Antibody substitutions against a Lokiarchaeota Longin domain protein

A lysine on one of the target's helices stands out at this site, because both chains of the starting antibody Fv hydrogen-bond to it. The target is the FUZ/MON1/HPS1 first Longin domain-containing protein from Candidatus Lokiarchaeota archaeon.

Target sequence: MFSIIDDLWIFSKDGLPIVEFCKEGKIDKSLLGAFFSAIKSFSKKISSGDELSSFILKDCKFTLVSALKNDAILVCKSDPKHKEKKIHKLCNVIVRIFEETFDSSDINNWDGDLSFFDDFKDKLDLYFKMSAL

Starting design: VH: EVQLQESGPSLVKPSQTLSLTCSVTGDPFRSSIWSWIRKFPGNKLEYMGYIMDDGIPGYHPSLKSRISITRDTSKNQHYLQLSSVTTEDTATYYCANYSLRYWGEGTLVTVSA VL: DIVLTQSPATLSVTPGDSVSLSCRASQSVGNYLHWYQQKSHESPRLLIKYATTLQSGIPSRFSGSGSGTDFTLSINSVETEDFGMYFCQQSYGLLSTFGGGTKLEIK

Modelled complex:
């Protein structure tokens, strides 16, 4: 369930973090920056048909799911030992909730005010808590 | 800016039902989860419960048998009912959003014979 | 319930002093710990969210630190408008709980 995701982010297509949900706040800013660079680098190397779906660093796995026809991307950090199918199912639920709340124009016309996403963050937080019970 | 305002009677007799309304205006971000909190004499705060946009509430276990939180989306209002009140329910009642960033002004409800 | 214990209950200081307020949780709440100020006859005002993040519009003399079970709100050079009640709140559990508060008062 959500207990198997340690942290998640949603980024705009430009790499800006628009949602951050860090369970215990363990990710430092340099790891987050390396993550942006990895996403952009892999996107450039994959011709226009294929997207990177996940990758593993030393002690963690990152799962990537596109949202709003690639105007946003969900990134979930998890323990590599968890079943990939469970992680992807959960990420897809999160993306579905995001797409029910926002459309591409919301993301593309965003003025940088993170409070615009506060309601989605609140809803997601409540769903995490309900699922952990 | 988001504004919340509580309304309802300021005096309720023991054994009756306390009923409050929260009216929400100016919410440019369309908050969908609303909370009720109360502050007792002596500055103790208690989170009472929430109501989601689908109408499903969640309640503090100690209040579960006496509390009802409902909403009317067309009026941008949500409601608190607390039944079988005692003098121990005397408190200032606040409505707020889920993350408790936006608070109403609060309304003192006194339970007294 | 996750119990939040605030100390001290009352802190008497002179304007210009720097102070630290403590909040201890009965179990780990990660960084889901928030700080509020409440002055007489006012609603609570969010100061710090997620242990360390200063809420927009809050003076930079306020700061938060800690994670897990031990958290601190610091006020650098207290000003006269800072006197009042301070509460911590956890949002780790399905239902939030609050600490008992610390009263910051003029000496």
């Amino acid at each position: 369930m959500f207990s198997i995701i340690d942290d998640l982010w949603i980024f705009s297509k430009d790499g800006l973090p628009i949602v951050e949900f860090c369970k215990e706040g363990k990710i430092d800013k340099s790891l987050l920056g390396a993550f942006f660079s990895a996403i952009k680098s892999f996107s450039k190397k994959i011709s226009s048909g294929d997207e990177l779906s996940s990758f593993i660093l030393k002690d963690c796995k990152f799962t990537l799911v596109s949202a709003l026809k690639n105007d946003a991307i969900l990134v979930c950090k998890s323990d590599p030992k968890h079943k990939e199918k469970k992680i992807h199912k959960l990420c897809n639920v999160i993306v579905r909730i995001f797409e029910e709340t926002f459309d591409s124009s919301d993301i593309n016309n965003w003025d940088g005010d993170l409070s615009f996403f506060d309601d989605f963050k609140d809803k997601l937080d409540l769903y995490f808590k309900m699922s952990a019970l | 800016e988001v504004q919340l305002q509580e309304s309802g009677p300021s005096l309720v007799k023991p054994s009756q039902t306390l009923s409050l309304t929260c009216s929400v205006t100016g919410d440019p971000f369309r908050s969908s989860i609303w909370s009720w909190i109360r502050k007792f004499p002596g500055n103790k705060l208690e989170y009472m419960g929430y109501i989601m946009d689908d109408g499903i509430p969640g309640y503090h276990p100690s209040l579960k048998s006496r509390i009802s939180i409902t909403r009317d989306t067309s009026k941008n209002q949500h409601y608190l009912q607390l039944s079988s009140v005692t003098t121990e329910d005397t408190a200032t009642y606040y409505c707020a959003n889920y993350s408790l960033r936006y608070w109403g002004e609060g309304t003192l409800v006194t339970v007294s014979a | 319930d996750i119990v939040l214990t605030q100390s001290p209950a009352t802190l008497s200081v002179t304007p210009g002093d720097s102070v630290s307020l403590s909040c201890r949780a009965s179990q780990s709440v990660g960084n889901y710990l928030h700080w509020y100020q409440q002055k007489s006859h006012e609603s609570p005002r969010l100061l710090i969210k997620y242990a360390t993040t200063l809420q927009s519009g809050i003076p930079s003399r306020f700061s938060g630190s800690g994670s897990g079970t031990d958290f601190t709100l610091s006020i650098n050079s207290v000003e006269t408008e800072d006197f009042g009640m301070y509460f911590c709140q956890q949002s780790y559990g399905l239902l939030s709980t609050f600490g008992g508060g610390t009263k910051l008062e003029i000496k």

The lysine is K129. Numbering runs sequentially along each chain, and residues given no chain name belong to the target. All structures and outcomes here are computed, not measured.

Light-chain S91 in CDR-L3 hydrogen-bonds to K129 through its backbone. What does S91N do? The predicted effect is neutral, so the starting design remains the current lead. Asparagine keeps the bond, probably because a backbone contact depends little on the side chain.

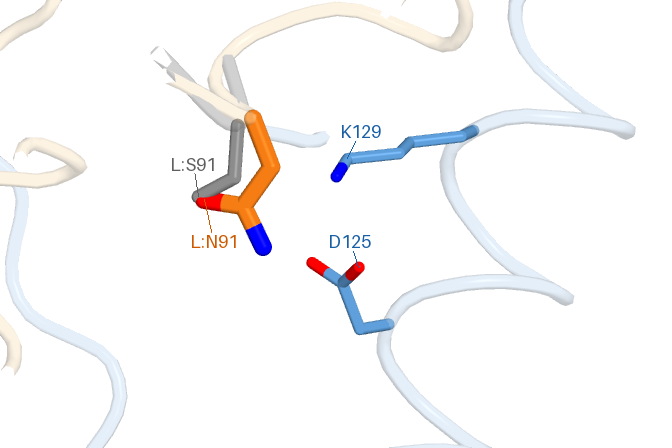
Light-chain S91N near D125 and K129, with the old side chain gray, the new one orange and target residues blue. Dashes in these pictures mark polar contacts in a single prediction; some don't hold up in repeat predictions, and the text doesn't count them.

In CDR-L1, light-chain G30 grazes K23 and light-chain Y32 grazes F21. How do G30Y and Y32R fare together? The modelled interface improves, and this variant becomes the current lead. Tyrosine lies against K23 and E24, while arginine hydrogen-bonds to the C22 backbone. Added surface and a long hydrogen-bond donor may both contribute.

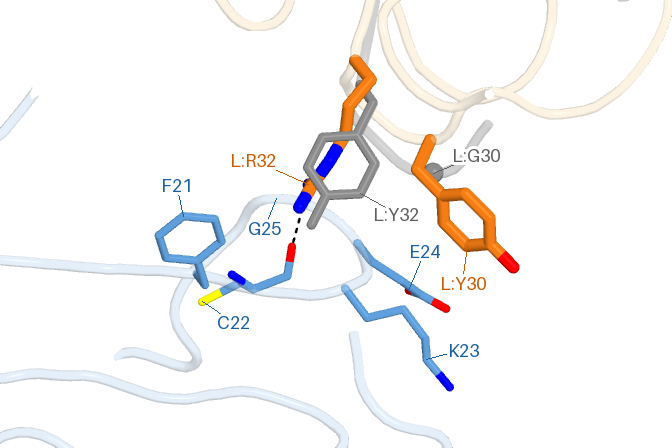
Light-chain G30Y and Y32R beside F21, C22, K23 and E24.

What if light-chain R32, bonded to the C22 backbone, undergoes R32L? The substitution is expected to hurt, so arginine stays. Leucine finds no lasting contact, presumably because its side chain is shorter and cannot donate a hydrogen bond.

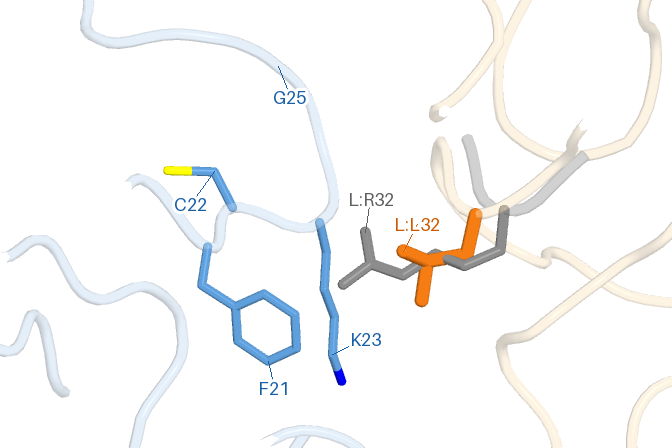
Light-chain R32L with F21, C22 and K23.

Light-chain Y30 rests on K23 and E24, and light-chain L94 on K129. What follows from Y30N with L94Y? The calculation disfavors the pair, and it is dropped. Asparagine only brushes K23, the new tyrosine meets L133 instead of K129, and light-chain R32 loses its C22 bond. A looser CDR-L1 could be responsible, but neither substitution is isolated.

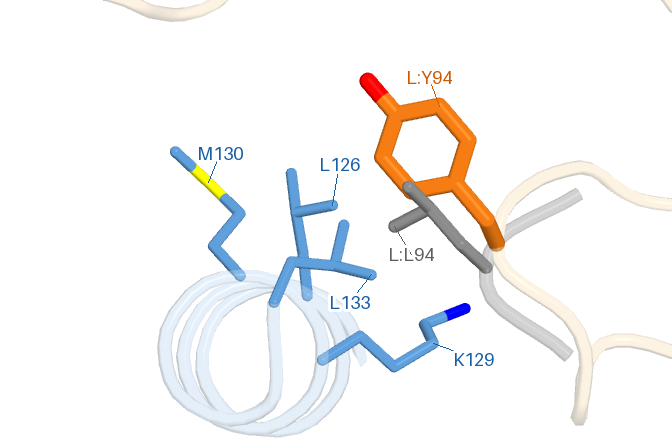
Light-chain L94Y among L126, K129, M130 and L133.

Light-chain Y92 skims K129, while light-chain Y30 covers K23 and E24. How does Y30E with Y92E compare? The predicted effect is negative, and both tyrosines stay. The glutamates make only faint contact, position 30 with M1 and position 92 with K129, and the C22 bond disappears again. Negative charge seems a poor replacement for aromatic surface, even near lysines.

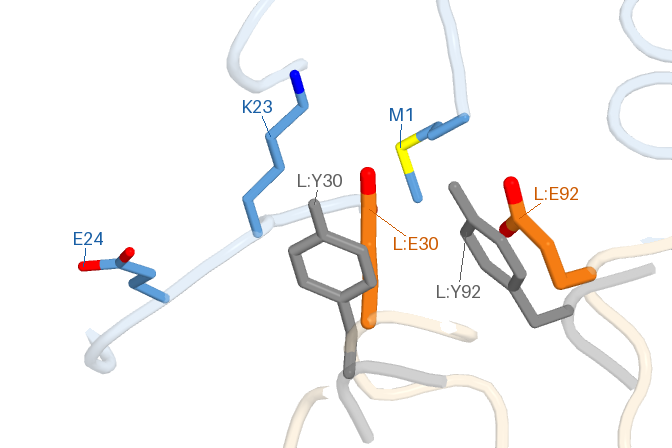
Light-chain Y30E and Y92E with M1, K23 and E24.

Heavy-chain M52 in CDR-H2 sits against L126 and Y127. What is the effect of M52Q? It is expected to help and joins the current lead. Glutamine retains only the L126 contact. A polar amide may suit a partly exposed position, but the contacts do not explain the gain.

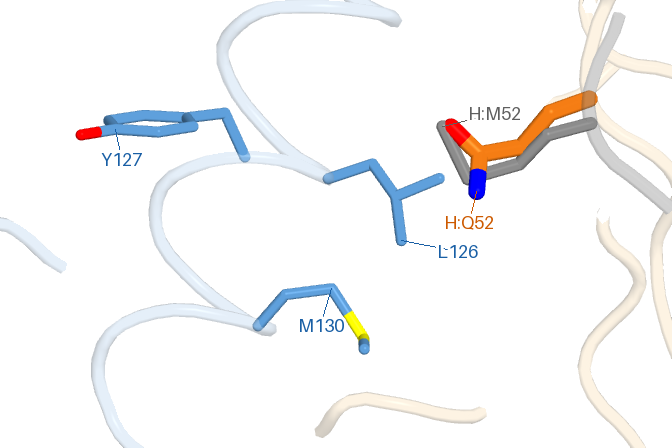
Heavy-chain M52Q beside L126, Y127 and M130.

Heavy-chain D54 has no persistent target contact, and light-chain Y30 leans on K23. What happens with D54N plus Y30G? The modelled interface deteriorates, and neither is kept. Asparagine also stays clear of the target, glycine scarcely reaches E24, and light-chain R32 loses a contact with M1. Removing the ring is the likelier cause, though the charge change could matter.

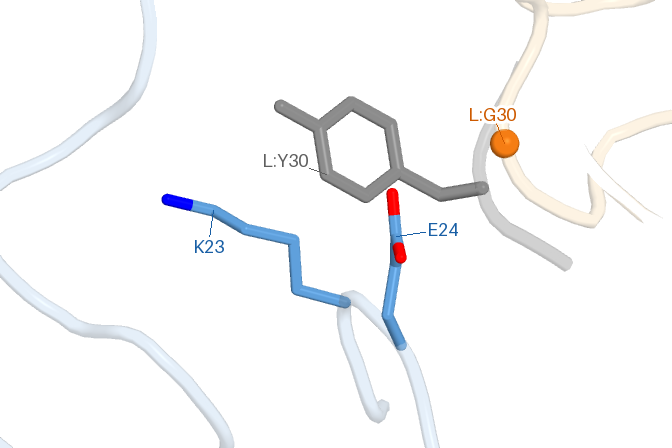
Light-chain Y30G next to K23 and E24.

Light-chain R32 touches M1 and bonds to C22, and light-chain Y30 touches K23. What does reverting both, with Y30G and R32Y, do? The variant is disfavored by the calculation and set aside. Glycine loses contact, and tyrosine just skims M1. Heavy-chain F29 also leaves F116 and heavy-chain Y98 loses its K129 bond, suggesting that CDR-L1 helps seat the other chain.

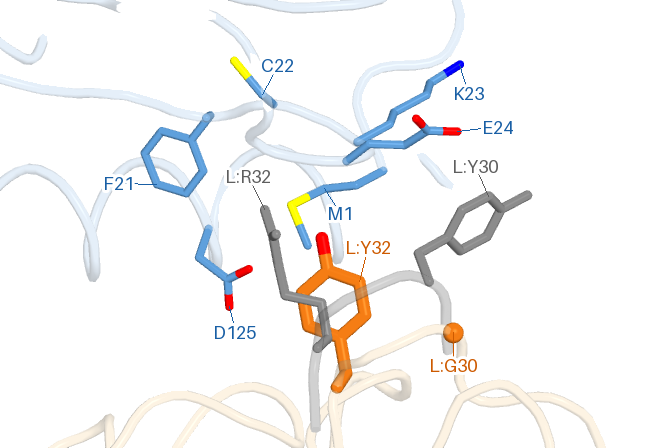
Light-chain Y30G and R32Y with M1, C22, K23 and E24.

Heavy-chain Y98 in CDR-H3 lies across D122, D125 and L126 and hydrogen-bonds to D125 and K129. How does Y98H fare alongside light-chain Y30G? The predicted effect is strongly negative, so the current lead stands. Histidine keeps only D122, glycine makes no stable contact, and the antibody shifts. Heavy-chain contacts with F116 and D119 are lost, while new ones, including a salt bridge from light-chain R32 to D125, do not compensate. Histidine is probably too short to replace the tyrosine hydroxyl, although both substitutions may contribute.

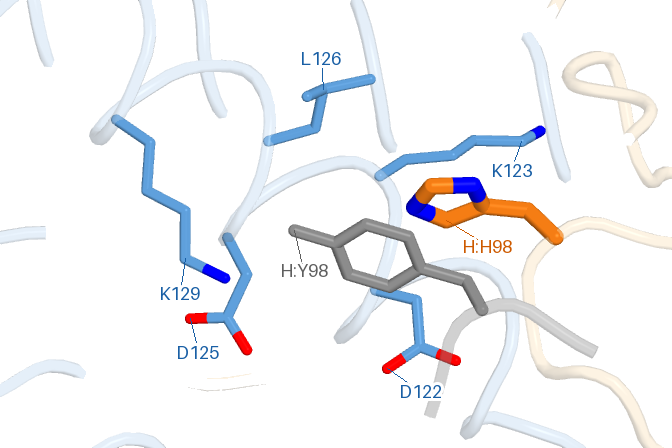
Heavy-chain Y98H with D122, D125, L126 and K129.

Light-chain L94 now contacts K129 and M130. What comes of L94I combined with Y30G, which takes the light-chain ring off K23? The combination is expected to hurt and is discarded. Isoleucine adds L133 and light-chain R32 pairs with D125, but glycine loses K23 and heavy-chain Y98 lets go of D125. The losses appear to outweigh the gains, leaving isoleucine's own effect unknown.

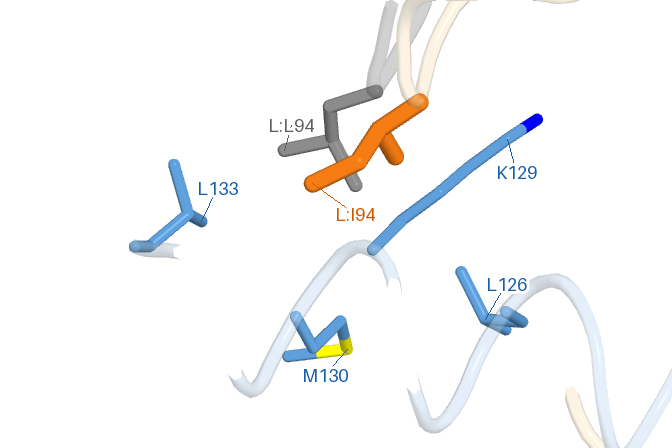
Light-chain L94I near K129, M130 and L133.

Heavy-chain S31 in CDR-H1 hydrogen-bonds to K123. What does S31N bring? The calculation favors it, and it enters the current lead. Asparagine only lightly meets D119 and D122. Heavy-chain F29 gains S115 and light-chain N31 gains E24, whereas heavy-chain I33 leaves L126 and heavy-chain D53 loses its salt bridge to K123. The benefit may come from the wider interface settling, as the local contacts do not account for it.

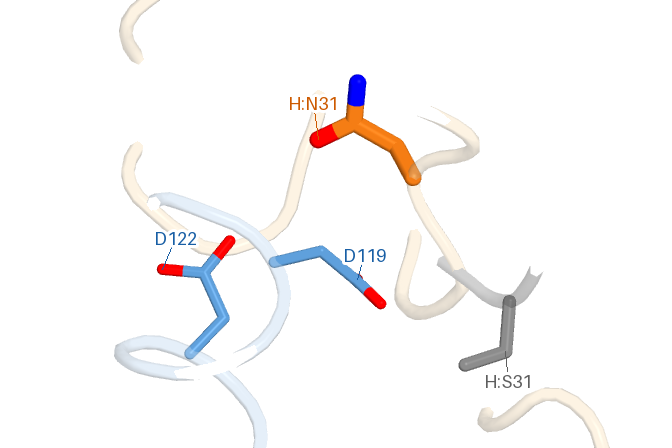
Heavy-chain S31N near D119 and D122, with the old binder laid onto the new pose.

Light-chain R32 now rests against F2 while bonding to the C22 backbone. How is R32S received? The modelled interface deteriorates sharply, and arginine is retained. Serine holds no contact, and light-chain N31 slips off E24. Polarity without reach is apparently not enough.

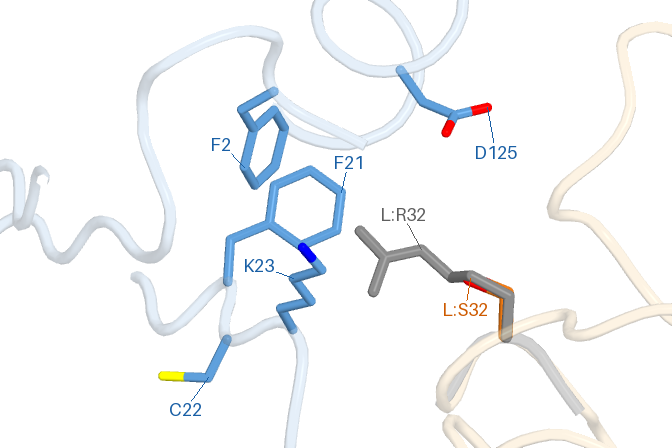
Light-chain R32S with F2, F21, C22 and K23.

Heavy-chain Y98 still spans D122, D125 and L126, bonding to D125 and K129. What about Y98M alone? It is strongly disfavored by the calculation and is not adopted. Methionine merely grazes D122, and heavy-chain S32 loses its bonds to D119, although neighbouring residues find new partners. A flexible hydrophobic chain seems unable to replace the ring and its hydroxyl.

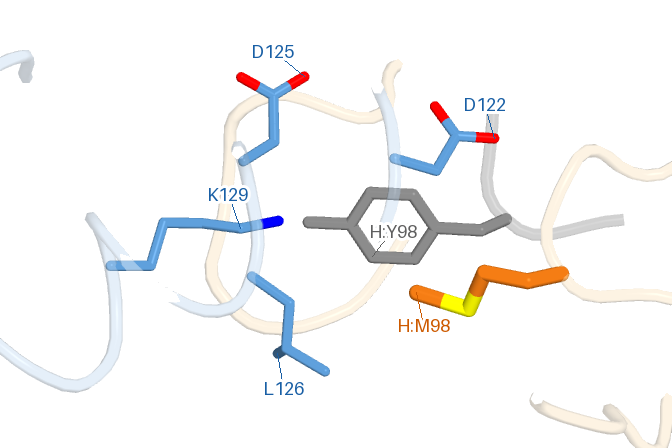
Heavy-chain Y98M with D122, D125, L126 and K129.

Heavy-chain D53 now only brushes K23's helical counterpart K123, while light-chain R32 holds F2 and C22. What results from D53P with R32G? The predicted effect is large and negative, leaving the current lead unchanged. Proline still brushes K123, glycine has no lasting partner, and heavy-chain F29 comes off S115 and F116. The result fits the other arginine replacements, though proline may also distort its loop.

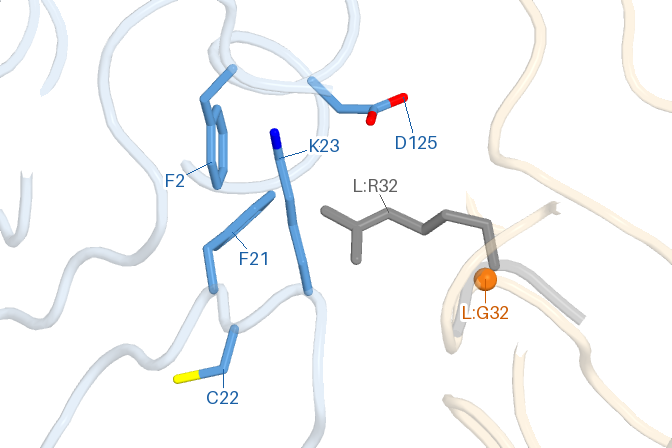
Light-chain R32G with F2, F21, C22 and K23.

The best design carries light-chain G30Y and Y32R with heavy-chain M52Q and S31N. It is strongly favored over the start by the calculation, and its interface is predicted with confidence.

Final design: VH: EVQLQESGPSLVKPSQTLSLTCSVTGDPFRNSIWSWIRKFPGNKLEYMGYIQDDGIPGYHPSLKSRISITRDTSKNQHYLQLSSVTTEDTATYYCANYSLRYWGEGTLVTVSA VL: DIVLTQSPATLSVTPGDSVSLSCRASQSVYNRLHWYQQKSHESPRLLIKYATTLQSGIPSRFSGSGSGTDFTLSINSVETEDFGMYFCQQSYGLLSTFGGGTKLEIK

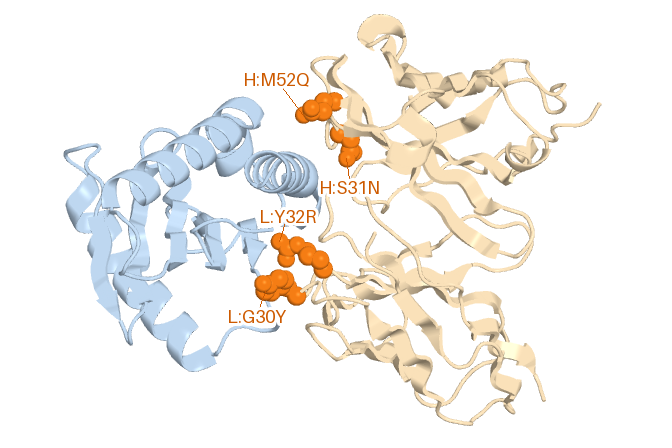
The final complex, with the target pale blue, the binder pale orange and side chains that differ from the start as orange spheres.

Along the target's helix, the predictions favor tyrosine at heavy-chain 98, its ring against D122 and L126 and its hydroxyl near D125 and K129. Around it, heavy-chain F29 covers S115 and F116, heavy-chain S32 bonds to D119, heavy-chain R101 pairs with D118, and the CDR-L3 backbone holds K129. Amide side chains are preferred to the originals at heavy-chain 31 and 52, for unclear reasons.

At the patch from C22 to E24, the predictions favor arginine at light-chain 32 to reach the target backbone. They also point to tyrosine at light-chain 30, although that position is never changed alone. They argue against shorter or hydrophobic replacements for that arginine, and against giving up either tyrosine.